The target is a tellurite resistance TerB family protein from an unclassified Microcoleus.

Target sequence: MSEQQQSDENLLSQGEPKKPLIFNSLSRAEAFAAIALAAIASDGYFTNTETRTIFLVLSRMKLFEGYSELQIKSVLDNLLQFLKQHGTEAFVNSAKEFLSPELQATAFAVSVDLVLSDGVLHKKEEKFLADLQHVLGVSDETADQLIHAMLIKNRG

Starting minibinder sequence: SKEEKKEIYKEQLRERGVTDEKVIDEIADKLKDIDDPDERHQTRKRLLVKHGEGEPIPNANFGPN

Predicted complex (target, then binder):
Amino acid sequence: MSEQQQSDENLLSQGEPKKPLIFNSLSRAEAFAAIALAAIASDGYFTNTETRTIFLVLSRMKLFEGYSELQIKSVLDNLLQFLKQHGTEAFVNSAKEFLSPELQATAFAVSVDLVLSDGVLHKKEEKFLADLQHVLGVSDETADQLIHAMLIKNRG
Amino acid sequence: SKEEKKEIYKEQLRERGVTDEKVIDEIADKLKDIDDPDERHQTRKRLLVKHGEGEPIPNANFGPN
């Protein structure tokens, strides 16, 4: 087969008008917020109550030291537009590239906490966490431990 | 009873920070008639979005892999 056929396949990965892999550049904090946002929106909705929940969780993290409340809200609003435009799979896969493996594991833990915030693991959120676990490379043992711990944490 | 369920759901909405009592009453009234917890969860969020308390997220799940 010709060299052009291979080049065309590579160009097809860039087929839309040079759509970046969603993000040209993200800070570690912004990439982390992207994963968290996808998690809390995993059932197909992002309500004002979830906005308050994700803000409180992120604002307590060292990654967001130096961010004002308005800056965190702006980050989330911008990320929400990218999520809506590109869908969860592309959004998460692009954002994870800006996170170390350690931060990817932390992002999974925070995602479990967020989806369990009402104390119940619903079917759509359960499926999302299983898929996210795979994408972020989290072992079954670690995922099971985190889910169990967050169920306990979010009962009270 | 459905009346008791409605009051439970109203309190849950308040605990989640919903403040508009008309929205709380209308949503809880619908939720009291839904027995399946996953359907009730999704309906709550759909109705919150309908009342301007959020946004729908298309393609919120991973693809088929």

All structures and binding effects described here are predicted by computation, and none is measured in the laboratory.

## Design 1

Q42R/A60I/N61P, when placed in the starting design, unfavorably shifts predicted binding. Binder Q42 rests against target K124, whereas arginine finds no stable partner, perhaps because its positive charge suits a lysine neighbor poorly. In the binder's C-terminal loop, I60 loses the backbone hydrogen bond that A60 makes to target T88, and P61 gives up a faint contact with target T88 and E89. The start remains the running best.

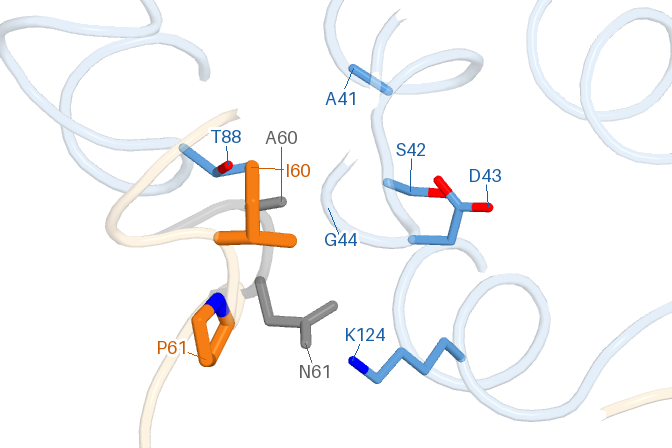
A60I and N61P near target S42, G44 and T88, with old side chains in gray, new ones in orange and target residues in blue. Each close-up shows one of several predicted models, with close polar atoms joined by dashes; only those that persist from model to model count as bonds in the text.

## Design 2

The predicted binding call for E53R/I57L is a large loss. In the running best, binder loop residue E53 hydrogen-bonds to target N48, and I57 pairs its backbone with target G44 while its side chain lies among target Y45, F46, L83 and K84. The variant cannot be placed reliably on the target. Leucine keeps the hydrophobicity but branches differently, so shape may matter at 57, although the charge reversal at 53 could also be responsible.

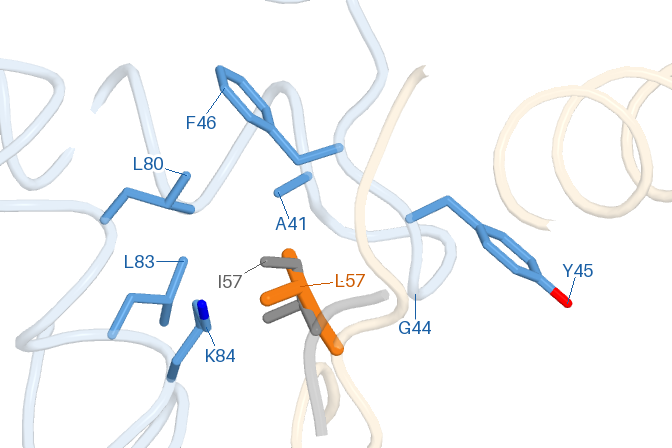
I57L with target G44, Y45, F46, L80, L83 and K84.

## Design 3

Against the target, the Q42L/E55I variant is predicted to perform better than the running best. In binder helix 3, L42 leaves target K124 for D43 and Y45. In the binder's short strand, I55 retains the backbone pairing with target F46 and exchanges a salt bridge to target K84 for nonpolar contact with L80 and K84. Both replacements plausibly bury more hydrophobic surface, though their contributions cannot be separated. This design becomes the running best.

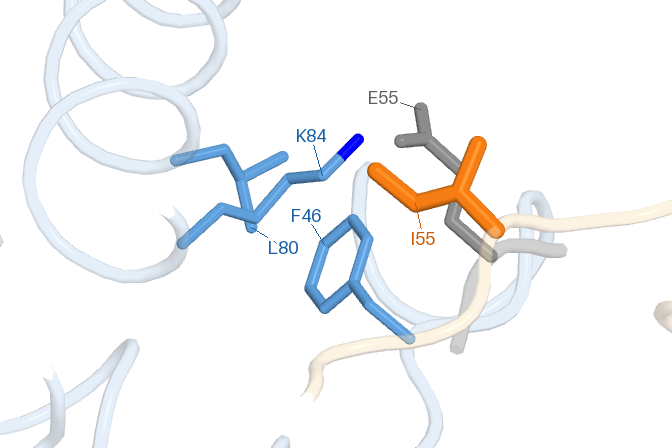
E55I with target F46, L80 and K84.

## Design 4

With R46N/A60E, binding drops sharply, per the model. Binder N46, in helix 3, keeps contact with target Y45 and adds a hydrogen bond to it, but binder L42 loses its hold on that tyrosine. Binder E60 hydrogen-bonds to the backbone of target T88 while bringing its carboxylate close to target E89. Repulsion between these acids may contribute to the loss.

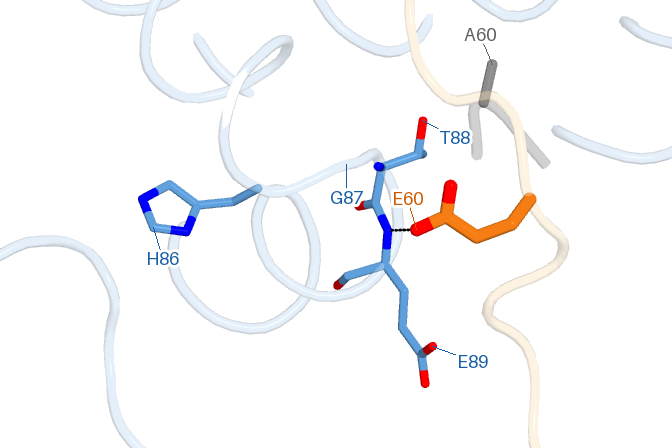
A60E near target G87, T88 and E89, with the old binder laid onto the new pose.

## Design 5

P37S/K45H/I57S, when placed in the running best, shifts predicted binding very unfavorably. No dependable bound arrangement emerges. Binder K45, in helix 3, normally forms salt bridges with target D43 and E50 and hydrogen-bonds to the backbone of target I40 and Y45, a network that a shorter, mostly neutral histidine is unlikely to sustain. Serine also removes the hydrophobic bulk at binder position 57, while P37 only grazes target H122.

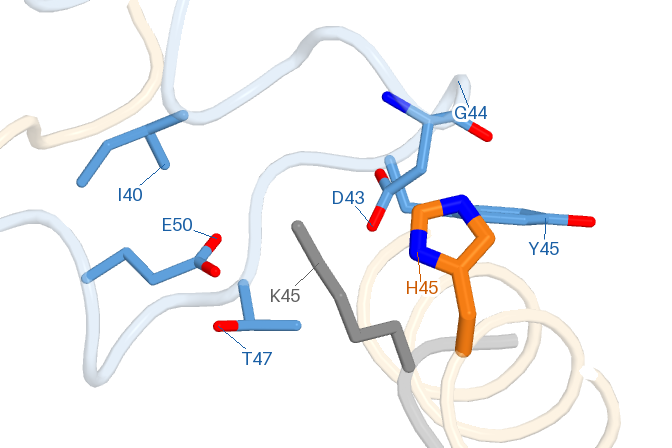
K45H near target I40, D43, Y45 and E50, with the variant laid onto the earlier design's pose.

## Design 6

The computed binding call for L42R/R46L is a large loss. Binder L46 still lies against target Y45, as the arginine does, but R42 abandons the leucine's contacts with target D43 and Y45 and finds no lasting substitute. Arginine at 42 is similarly unengaged in design 1, which suggests that it suits this site poorly.

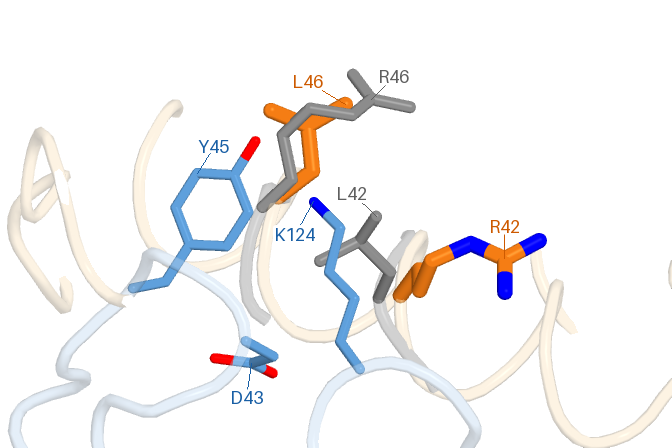
L42R and R46L with target D43, Y45 and K124.

## Design 7

The I57Q/F62M variant is predicted to perform far worse than the running best. Its position on the target is uncertain. Binder I57 normally occupies the patch around target F46, L80 and L83, and loop residue F62 covers a second patch that includes target V92, F128, L132 and V135. Changing both at once, with a polar amide in the first, may leave the loop without a firm anchor.

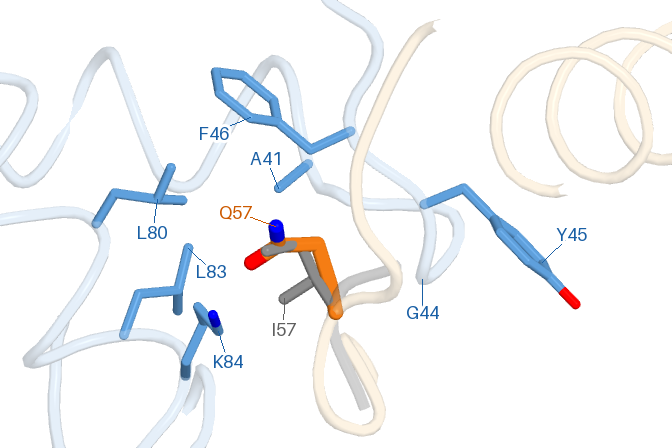
I57Q with target G44, F46, L80 and L83.

## Design 8

With E53K/A60F, modelled binding falls steeply. Binder K53 preserves the backbone pairing with target N48. The F60 ring reaches target A41, S42, T88 and F128, but the backbone hydrogen bond from position 60 to T88 disappears, as does the pairing of binder N59 with the T88 backbone. The ring may gain its contacts by displacing the loop.

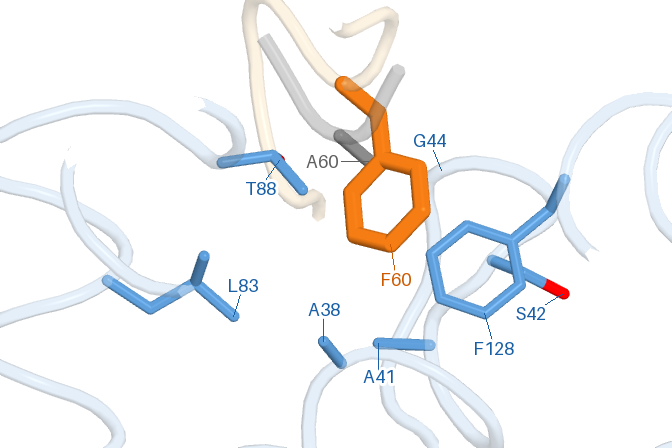
A60F with target A41, S42, T88 and F128.

## Design 9

I55M/A60L, when placed in the running best, moves predicted binding strongly in the unfavorable direction. Binder M55 keeps the isoleucine's contacts with target F46, L80 and K84. Binder L60 retains the backbone bond to target T88 and extends to target S42, D43 and G44, while binder L42 loses contact with target Y45. Crowding of this target loop is possible, but the contacts do not clearly explain so large a loss.

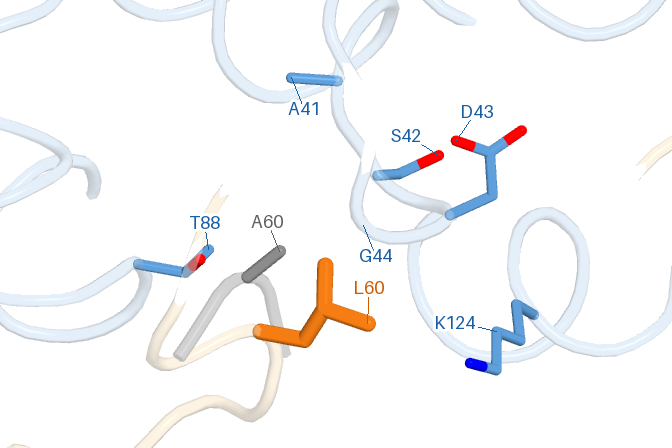
A60L with target S42, D43, G44 and T88.

## Design 10

The predicted binding call for D38Y/I57W/P58Q is a large loss. The model finds no convincing placement. In the running best, binder D38 in helix 3 hydrogen-bonds to target H122 and the K123 backbone, and binder P58 leans on target K84. Tryptophan may be too large for the site that holds I57, and glutamine removes the neighboring proline's rigidity, but no single replacement can be blamed.

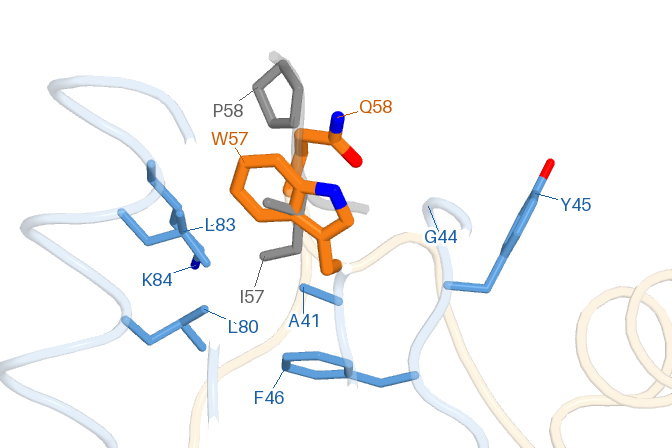
I57W and P58Q with target F46, L80, L83 and K84.

## Design 11

Against the target, the G54Q/I57S variant performs far worse than the running best in prediction. The bound geometry is again unresolved. Binder G54, in the strand, only brushes target F46, T47 and N48, and a side chain there could disturb the local backbone. Every replacement tried at binder I57 accompanies this same uncertainty, which points to a need for isoleucine, although none is tested alone.

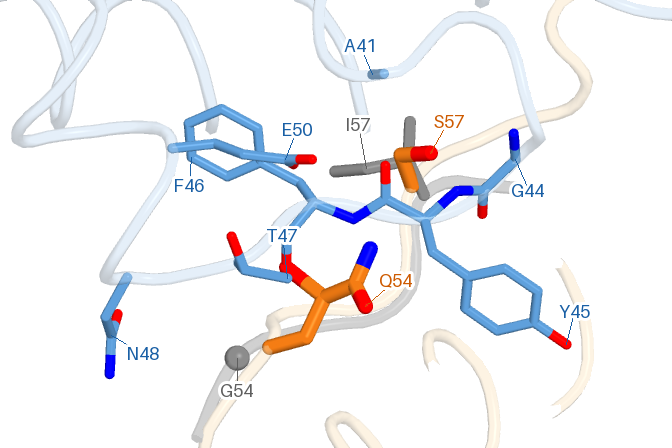
I57S and G54Q with target G44, F46, T47 and N48.

## Design 12

With K50E/N61S/F62I, binding rises, per the model. Binder position 50, in helix 3, has no persistent target contact before or after, and S61 skims target T88 and E89 as the asparagine does. Binder I62 stays on the patch around target V92, F128 and L132 but no longer reaches V135, and binder G63 loses its backbone bond to target E89. The contacts do not account for the gain. All three replacements enter the running best.

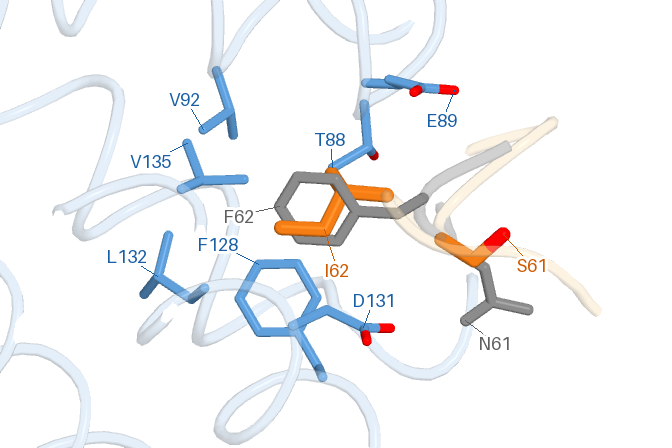
F62I and N61S with target T88, E89, V92, F128, L132 and V135.

## Design 13

L42I/E53V/P56F, when placed in the running best, shifts predicted binding sharply for the worse. Binder I42 meets target D43 and Y45 just as leucine does. Binder V53 touches target N48 but loses the backbone pairing with it. In the binder strand, F56 turns the proline's marginal contact with target Y45 into a fuller one, while binder I57 loses that tyrosine. These changes suggest a less well seated strand.

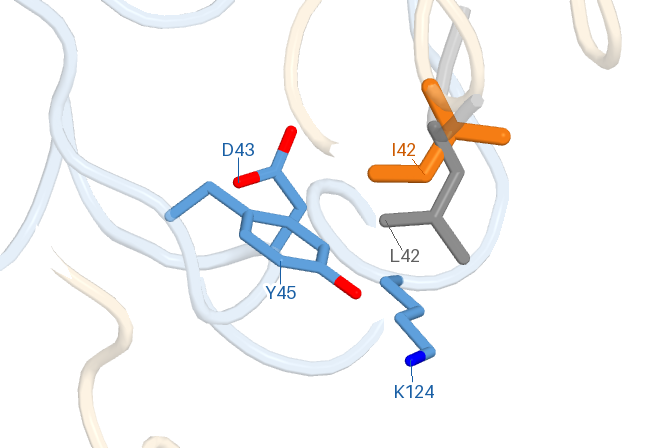
L42I with target D43, Y45 and K124.

## Design 14

The computed binding call for D38Q/G52L is a loss. Binder Q38 remains against target H122 without the aspartate's hydrogen bond, and nearby binder H41 loses its contacts with target D43, H122 and E125. Binder loop position 52 makes only glancing contact with target N48 as either residue. Polar bonds are thus surrendered with no evident compensation.

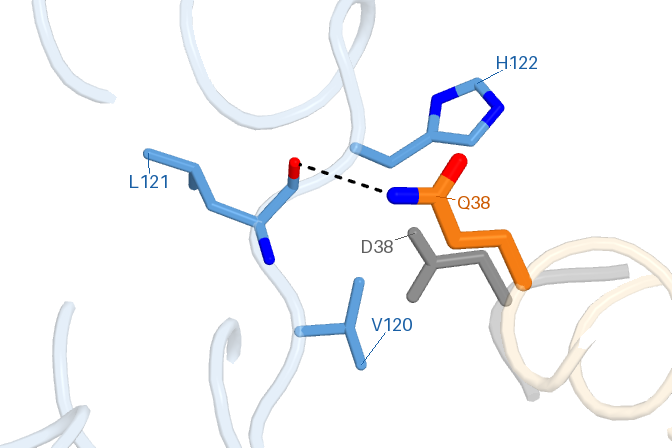
D38Q near target V120, L121 and H122, with the old binder laid onto the new pose.

## Design 15

The H41Y/I62M variant is predicted to perform worse than the running best. In binder helix 3, Y41 preserves the histidine's hydrogen bonds to target D43 and E125 and its contact with H122, although binder D38 no longer sits as closely against H122. Binder M62 stays on the hydrophobic patch, gaining target V135 and leaving E89. These modest changes offer no clear reason for the loss.

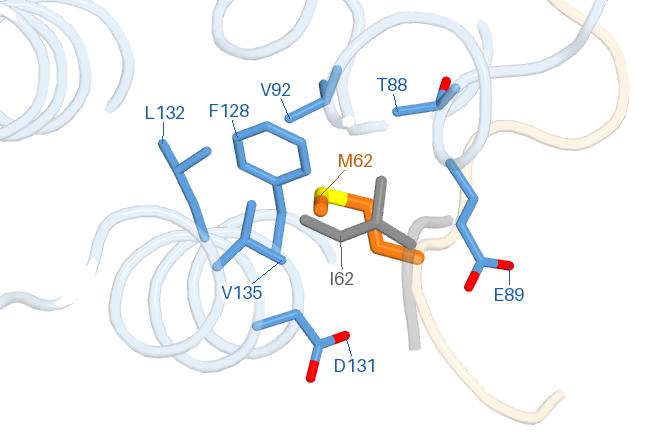
I62M with target V92, F128, L132 and V135.

## Design 16

With I27V/D38P, modelled binding rises. Binder position 27, in helix 2, has no lasting target contact as either residue. Binder P38 trades the hydrogen bond to target H122 for contact with both V120 and H122, and binder H41 moves from target D43, H122 and E125 to hydrogen-bond with D118. Proline is often tolerated near the start of a helix, and its ring may suit the nonpolar V120, though its effect is not isolated. This design becomes the running best.

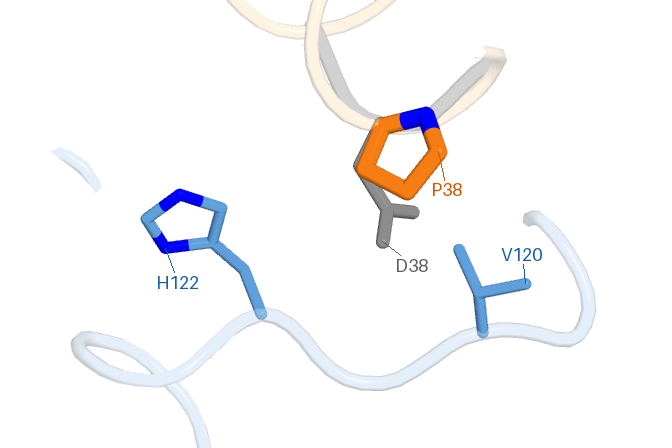
D38P near target V120 and H122, with the old binder laid onto the new pose.

## Design 17

R46H/A60L, when placed in the running best, shifts predicted binding very unfavorably. Binder H46 keeps the contact with target Y45 and adds a hydrogen bond. Binder A60 now rests against target S42, and leucine extends this contact to G44. The added contacts do not explain the result, but every enlargement of position 60 occurs in a losing design, suggesting limited room there.

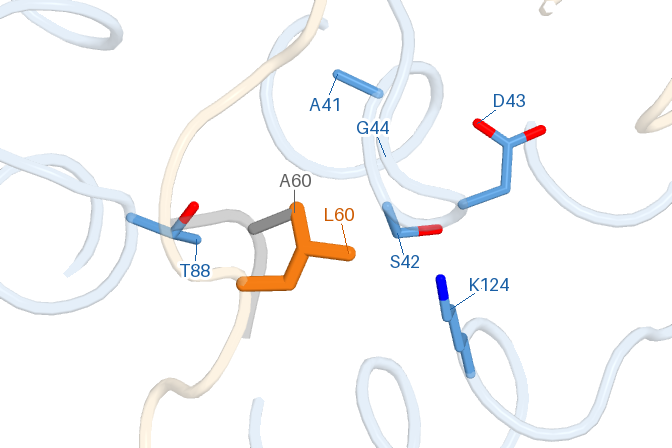
A60L with target S42, D43 and G44.

## Final design

Design 16 is the best overall and carries I27V/D38P/Q42L/K50E/E55I/N61S/F62I. It is predicted to bind far better than the start, with a confidently modelled interface.

Final sequence: SKEEKKEIYKEQLRERGVTDEKVIDEVADKLKDIDDPPERHLTRKRLLVEHGEGIPIPNASIGPN

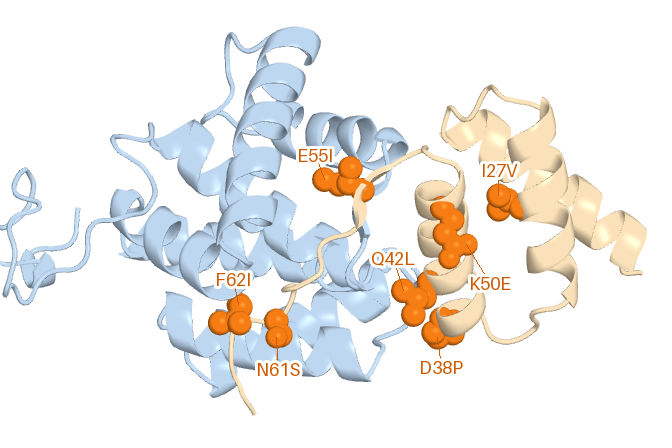
The final complex, with the target in pale blue, the binder in pale orange and side chains that differ from the start as orange spheres.

## What the target asks of a binder

The predictions favor an extended binder segment in which E53, I55, I57 and N59 pair through their backbones with target N48, F46, G44 and T88. Along it, they favor isoleucine at 55 against target L80 and K84, isoleucine at 57 against target L83, and a small alanine at 60 beside target S42. Position 62 calls for a hydrophobic side chain against target V92, F128 and L132, with isoleucine in the best design.

In binder helix 3, the predictions favor K45 between target D43 and E50, with L42, R46 and V49 around target Y45. P38 against target V120 and H122, and H41 bonded to target D118, complete this face.

They disfavor replacing binder I57, placing bulk or negative charge at 60, placing arginine at 42, and disrupting the backbone pairing or the K45 network. Extra contacts alone do not ensure better predicted binding. Because every design combines replacements, these preferences are inferences from recurring patterns and modelled contacts.